# Mutational analysis of a minibinder against UPF0235 protein IPM54_15470

The target was the UPF0235 protein IPM54_15470 from Polyangiaceae.

Target sequence: MSQPPNSLPGEWDRLEVSERAGAVRFSVHVRPRSSRSAIIGVRDGSLDVALTSPPAEGAANDELRKLLARAFEVTRRDVNIIVGLASRSKLIEINGITPALVRELLSKAKR

Starting minibinder sequence: MSKKEKEFAKKYGHLSPDELFEVFSKIIHLLSEEEFQKLVKFLNSKSPSEKMKEDIIKIGLKYDKYLEEKQ

All structures and binding outcomes described here were predicted by computation, and none was measured.

## 1. Glu22 and Leu43

The first variant mutated binder glutamate 22 to threonine and leucine 43 to lysine, and ranked far worse than the starting sequence. Glu22, on helix 2, had hydrogen-bonded to target Ser89, while Leu43, on helix 3, had packed against target Val83. The variant could not be placed reliably on the target, so its contacts were unknown.

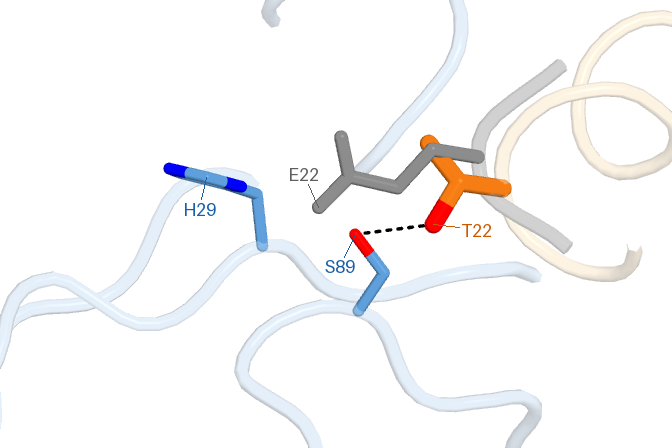
Glutamate 22 to threonine near target His29 and Ser89, with the old side chain in gray, the new one in orange and target residues in blue. Here and below, any dashes link polar atoms that lie close in one sampled model; the description keeps to bonds found in a majority of the models.

## 2. Glu22 and Leu43 revisited

Mutating glutamate 22 to alanine, again with leucine 43 to lysine, also gave a far poorer predicted binder. No dependable binding mode emerged. The shared lysine may have been costly, since it put a charge where leucine had met the hydrophobic target Val83, but both variants also removed the glutamate.

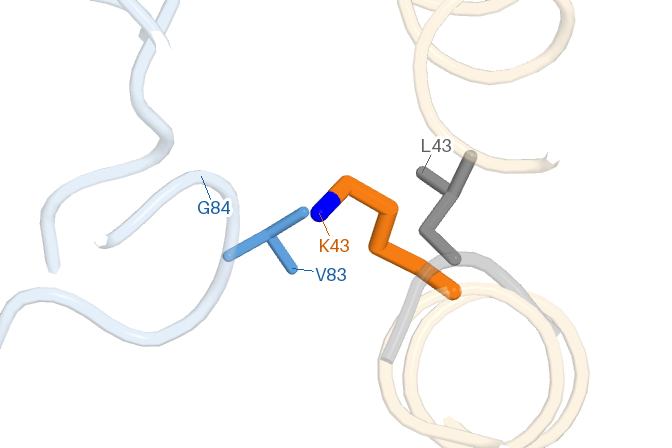
Leucine 43 to lysine, with target Val83 and Gly84.

## 3. Ser25 and Lys26

Serine 25 to arginine and lysine 26 to arginine, both on helix 2, together ranked better, and this variant became the parent sequence. The original residues had only grazed the target. Binder Arg25 hydrogen-bonded to target Ser46 and the backbone of target Asp44, while Arg26 bonded to that backbone and formed a salt bridge with target Glu16. Arginine's reach and hydrogen-bond donors plausibly suited this acidic, polar patch, although the individual contributions were not separated.

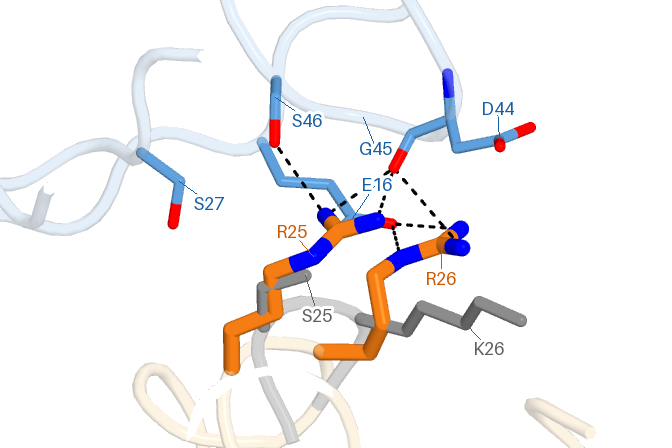
Serine 25 to arginine and lysine 26 to arginine, with target Glu16, Ser27, Asp44 and Ser46.

## 4. Arg26 and Phe36

With arginine 26 mutated to alanine and phenylalanine 36 to histidine, the design ranked far worse. Alanine gave up the bonds to target Glu16 and Asp44. On helix 3, histidine lost the phenylalanine's packing against target Leu91, but contacted target Arg20 and hydrogen-bonded to target Arg25. Removal of the binder arginine was a plausible cause, though it was not tested alone.

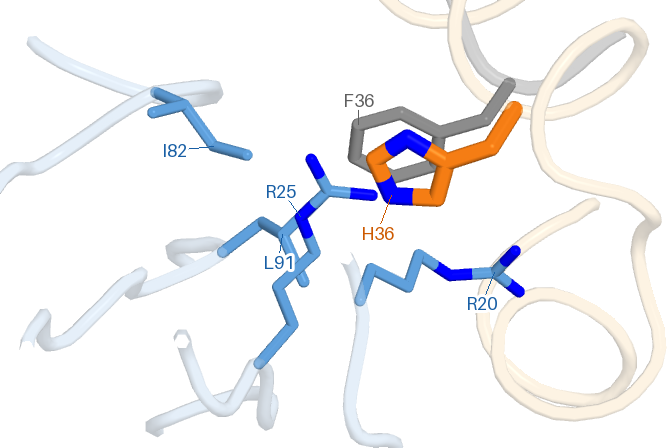
Phenylalanine 36 to histidine, with target Arg20, Arg25, Ile82 and Leu91.

## 5. Phe21, Glu33 and Lys70

Phenylalanine 21 to alanine, glutamate 33 to arginine and lysine 70 to alanine made a far poorer predicted binder, with no well-defined complex. Phe21, on helix 2, had lain against target Val83, Ser89, Lys90 and Leu91, a surface alanine is too small to cover. Glu33, on helix 3, had formed salt bridges with target Arg20 and Arg25, which would be expected to repel an arginine. Lys70, on helix 4, had made no persistent contact.

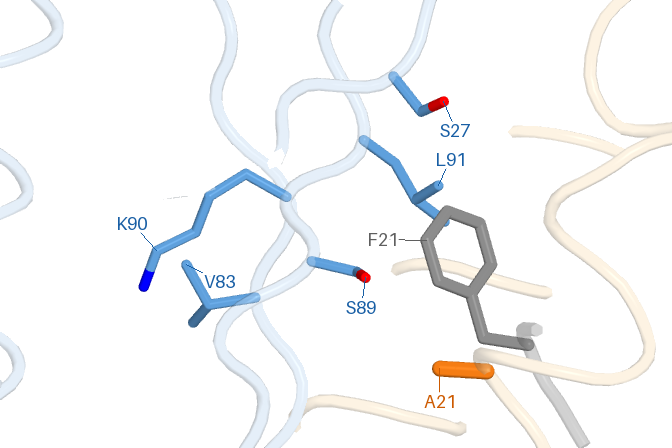
Phenylalanine 21 to alanine, with target Val83, Ser89, Lys90 and Leu91.

## 6. Asp18 and Glu22

The variant carrying aspartate 18 to phenylalanine and glutamate 22 to leucine ranked far worse. These helix 2 carboxylates had hydrogen-bonded to target Ser87 and Ser89, respectively. Phe18 packed against the serines and Leu22 hardly reached Ser89, while binder Phe21 lost contact with target Val83. Nonpolar packing apparently made a poor substitute for bonds to these hydroxyl-bearing residues.

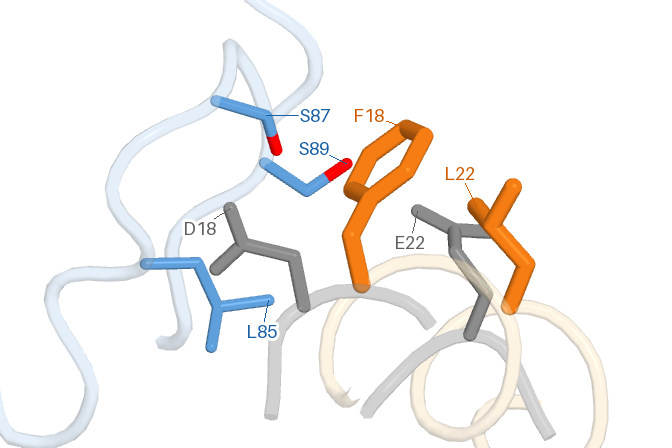
Aspartate 18 to phenylalanine and glutamate 22 to leucine, with target Leu85, Ser87 and Ser89.

## 7. Phe36

On its own, phenylalanine 36 to glutamine produced a better predicted binder, which became the parent sequence. The ring had packed against target Arg25 and Leu91, whereas the amide hydrogen-bonded to target Ser18 and Arg25 and lay against Arg20. Binder His29 also gained packing against target Glu16 and Ser18, although binder Glu33 lost its salt bridge to target Arg25. An amide both donates and accepts hydrogen bonds, which probably suited this polar strand surface.

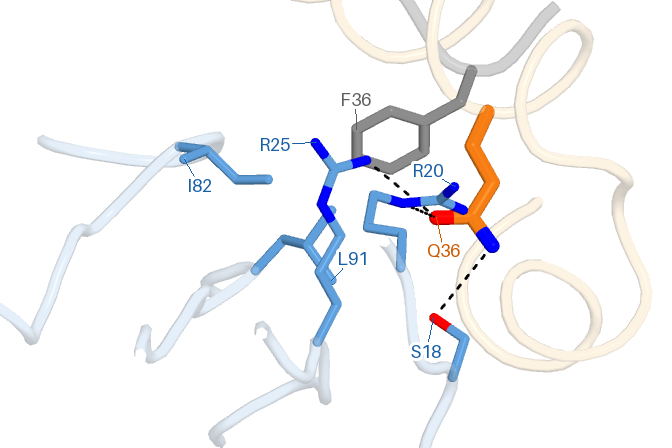
Phenylalanine 36 to glutamine, with target Ser18, Arg20, Arg25 and Leu91.

## 8. Glu22

Glutamate 22 to arginine ranked worse than the parent sequence. The hydrogen bond to target Ser89 disappeared, and the arginine only brushed that residue. This single mutation suggested that a long, charged side chain was not enough here, and that the hydrogen-bond acceptor mattered.

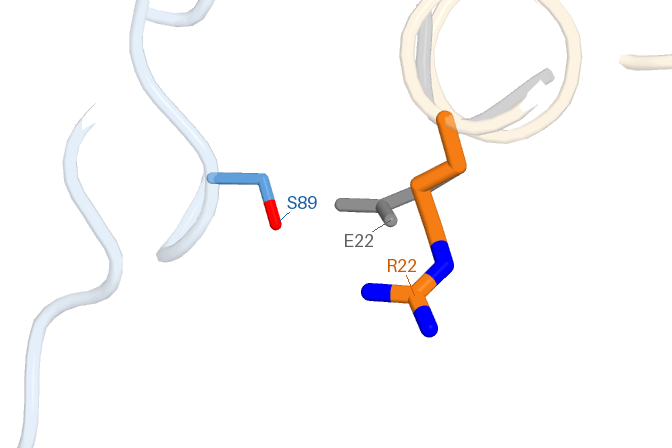
Glutamate 22 to arginine, with target Ser89.

## 9. Arg26, His29 and Asn44

Combining arginine 26 to tyrosine, histidine 29 to isoleucine and asparagine 44 to phenylalanine gave a far poorer predicted binder, whose position on the target was unresolved. In the parent, Arg26 had engaged target Glu16 and Asp44, and His29, also on helix 2, had rested against target Glu16 and Ser18. Asn44, on helix 3, had hydrogen-bonded to the backbone of target Ile82. Each replacement was more hydrophobic, and none could be singled out as the cause.

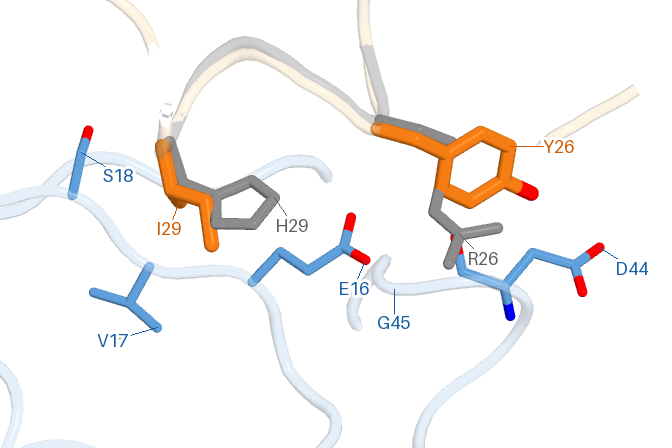
Histidine 29 to isoleucine and arginine 26 to tyrosine, superposed on the parent's pose, with target Glu16, Ser18 and Asp44.

## 10. Leu31, Glu54 and Lys70

Leucine 31 to methionine, glutamate 54 to arginine and lysine 70 to phenylalanine ranked better, and all were carried into the next parent sequence. Neither loop position 31 nor helix 4 position 54 contacted the target consistently, before or after. Phe70 gave up a salt bridge that Lys70 had made with target Glu16 in the parent. Elsewhere, binder Arg25 gained packing against target Ser27, and binder His29 lost contact with target Ser18. These contacts did not explain the improvement.

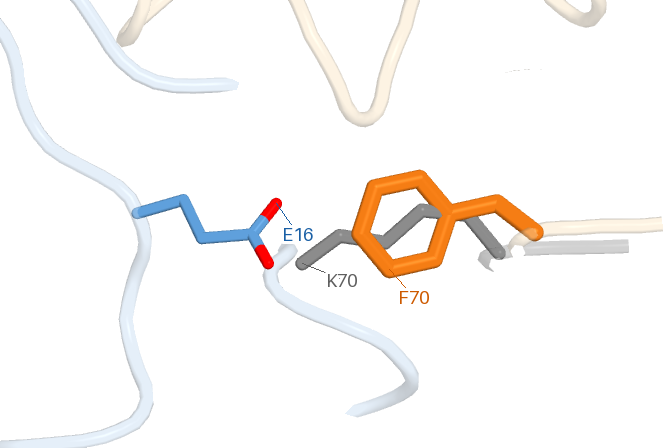
Lysine 70 to phenylalanine, with target Glu16.

## 11. Arg26 and Ser32

A far poorer predicted binder resulted from arginine 26 to glutamate with serine 32 to threonine, and no convincing binding mode was found. Ser32, in a loop, had been only marginally in contact with target Arg20. The charge reversal was the likelier cause, as it replaced a salt-bridge partner of target Glu16 with a carboxylate that Glu16 and Asp44 would repel.

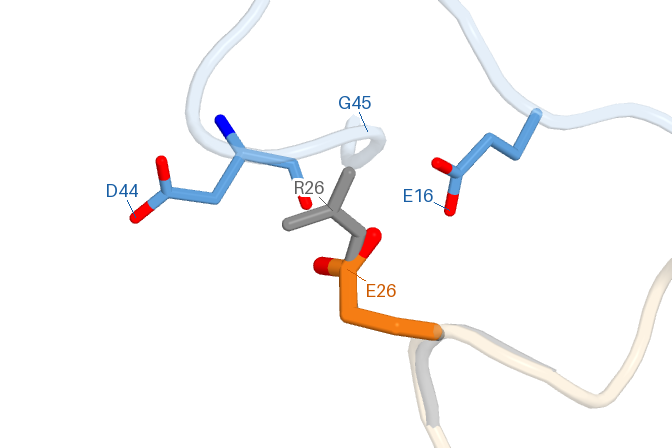
Arginine 26 to glutamate, superposed on the parent's pose, with target Glu16, Asp44 and Gly45.

## 12. Asp18 and Phe21

When aspartate 18 was mutated to glutamine and phenylalanine 21 to methionine, the variant ranked far worse. Gln18 packed against target Ser87, which Asp18 had only skimmed in this parent. Met21 kept contact with target Val83 and Leu91 but not Ser89 or Lys90, and binder Gln36 lost its bond to target Ser18. A flexible chain may have covered this patch less well than a flat ring, although the glutamine could also have contributed.

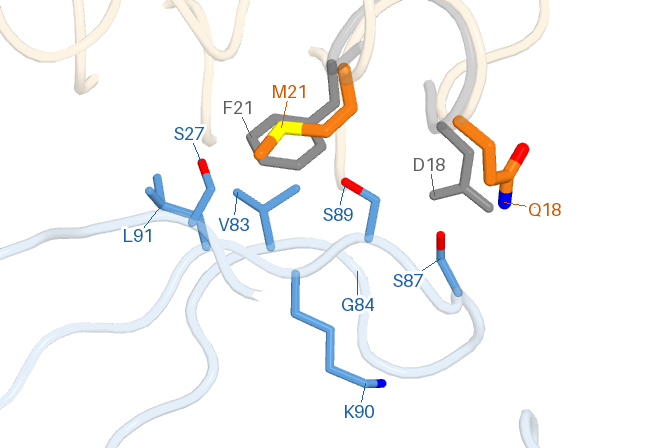
Phenylalanine 21 to methionine and aspartate 18 to glutamine, with target Val83, Ser87, Ser89, Lys90 and Leu91.

## 13. Gln36

Reverting glutamine 36 to phenylalanine ranked worse. The ring again packed against target Arg25 and Leu91, and binder Glu33 recovered its salt bridge to target Arg25, but the hydrogen bonds from position 36 were lost. Packing by binder Arg25 and His29 also diminished. Glutamine was thus preferred to phenylalanine in both sequence backgrounds.

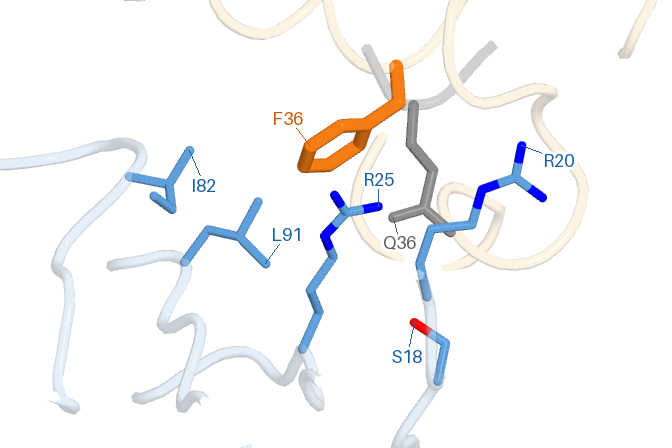
Glutamine 36 to phenylalanine, with target Ser18, Arg20, Arg25 and Leu91.

## 14. Arg25

Mutation of binder arginine 25 to glutamate was enough to give a far poorer predicted binder, with no reliable placement. The arginine had packed against target Ser27 and hydrogen-bonded to target Ser46 and the Asp44 backbone. Glutamate cannot donate a hydrogen bond to a backbone carbonyl, and its charge was probably unfavorable near Asp44.

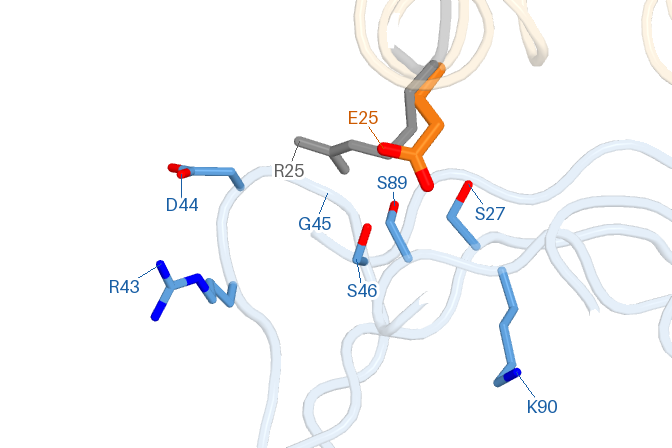
Arginine 25 to glutamate, superposed on the parent's pose, with target Ser27, Asp44 and Ser46.

## 15. Phe21, Arg26 and Leu43

Phenylalanine 21 to arginine, arginine 26 to isoleucine and leucine 43 to glutamine together ranked far worse. The modelled complex was too uncertain to interpret. The mutations put polar side chains where Phe21 and Leu43 had packed against target Val83, and a hydrophobic one where Arg26 had paired with target Glu16. Any of these mismatches could have contributed.

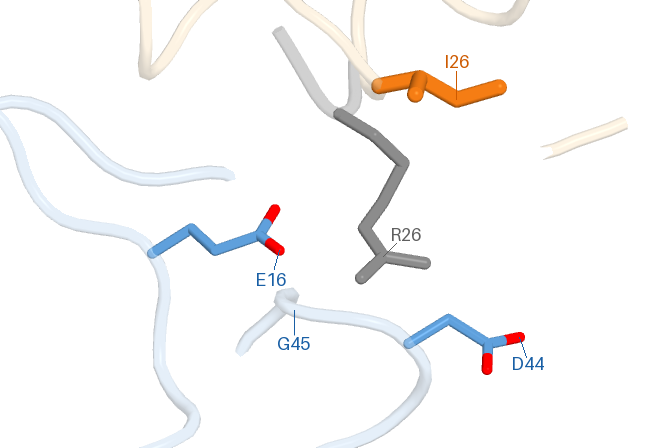
Arginine 26 to isoleucine, superposed on the parent's pose, with target Glu16, Asp44 and Gly45.

## 16. Glu22 and Glu33

The variant with glutamate 22 to alanine and glutamate 33 to aspartate was a poorer predicted binder. Ala22 lost the hydrogen bond to target Ser89, and binder Arg25 no longer packed against target Ser27. Asp33 kept the contact with target Arg20 and added a salt bridge to it. As in variant 8, loss of the Ser89 bond was a plausible cause.

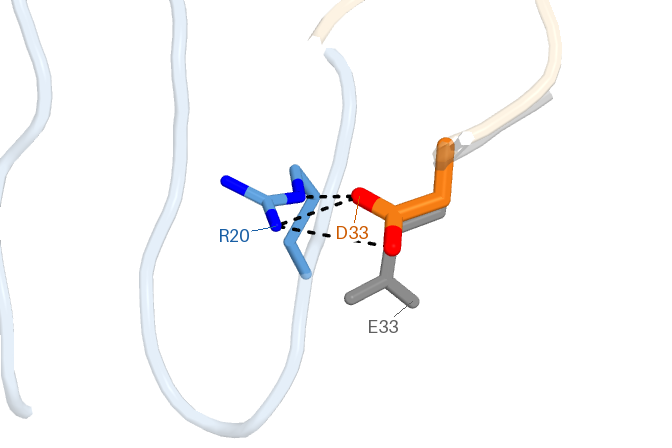
Glutamate 33 to aspartate, with target Arg20.

## 17. Phe21 and Arg25

Phenylalanine 21 to tryptophan, paired with binder arginine 25 to phenylalanine, ranked far worse. Trp21 retained the ring's packing and added a hydrogen bond to the backbone of target Ser89. Phe25 lay against target Ser27, Val28, His29 and Ser89, but lacked the arginine's bonds to target Asp44 and Ser46. Binder Arg26 also lost its bonds to target Glu16 and Asp44. The added aromatic surface apparently could not compensate for this polar network.

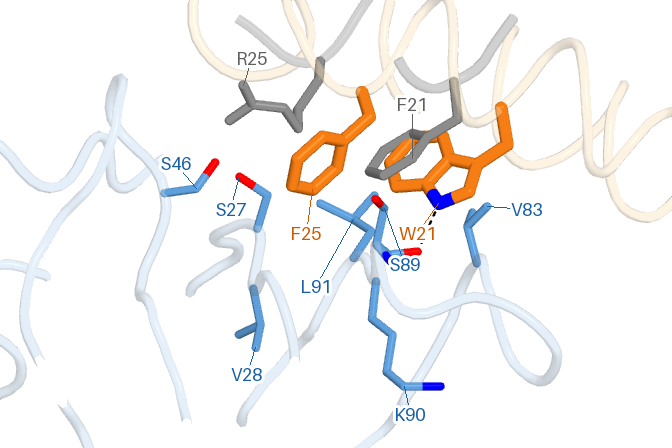
Phenylalanine 21 to tryptophan and arginine 25 to phenylalanine, with target Ser27, Val28, Ser46, Val83, Ser89 and Leu91.

## The final design and the requirements of the target

Variant 10 was the best design overall, ranking far better than the starting sequence, and its interface was predicted with confidence. It differed from the start in carrying Arg25, Arg26, Met31, Gln36, Arg54 and Phe70.

Final sequence: MSKKEKEFAKKYGHLSPDELFEVFRRIIHLMSEEEQQKLVKFLNSKSPSEKMKRDIIKIGLKYDKYLEEFQ

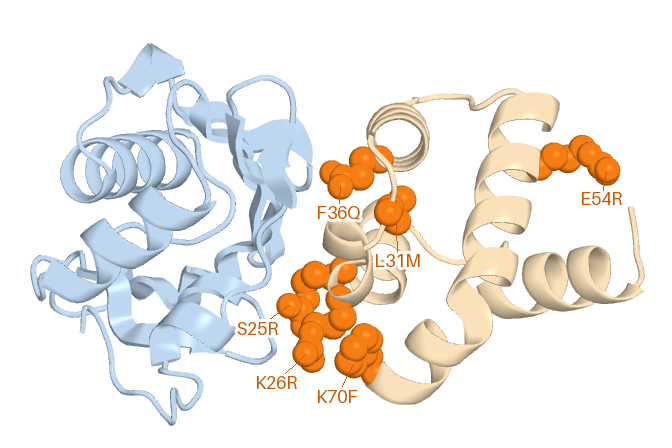
The final complex, with the target in pale blue, the binder in pale orange and side chains that differ from the start as orange spheres.

The predictions favored a hydrophobic patch bordered by well-matched polar groups. Binder Phe21, Val40 and Leu43 covered target Val83, while Phe21 and Ile28 met target Leu91. Every variant that altered position 21 or 43 ranked far worse, though always alongside other mutations; positions 28 and 40 were not varied.

Around this patch, the predictions favored arginines at binder positions 25 and 26, facing target Glu16, Asp44 and Ser46, and glutamine at 36, bonding to target Ser18 and Arg25. They also favored keeping Glu22 as a hydrogen-bond partner for target Ser89. Binder His29 against target Glu16, Glu33 against target Arg20 and Asn44 at the backbone of target Ile82 completed the interface, but were never tested singly.

The changes to avoid, on this computed evidence, were acidic or hydrophobic replacements for the binder arginines at 25 and 26, small or polar residues in the hydrophobic patch, and hydrophobic packing gained at the expense of hydrogen bonds.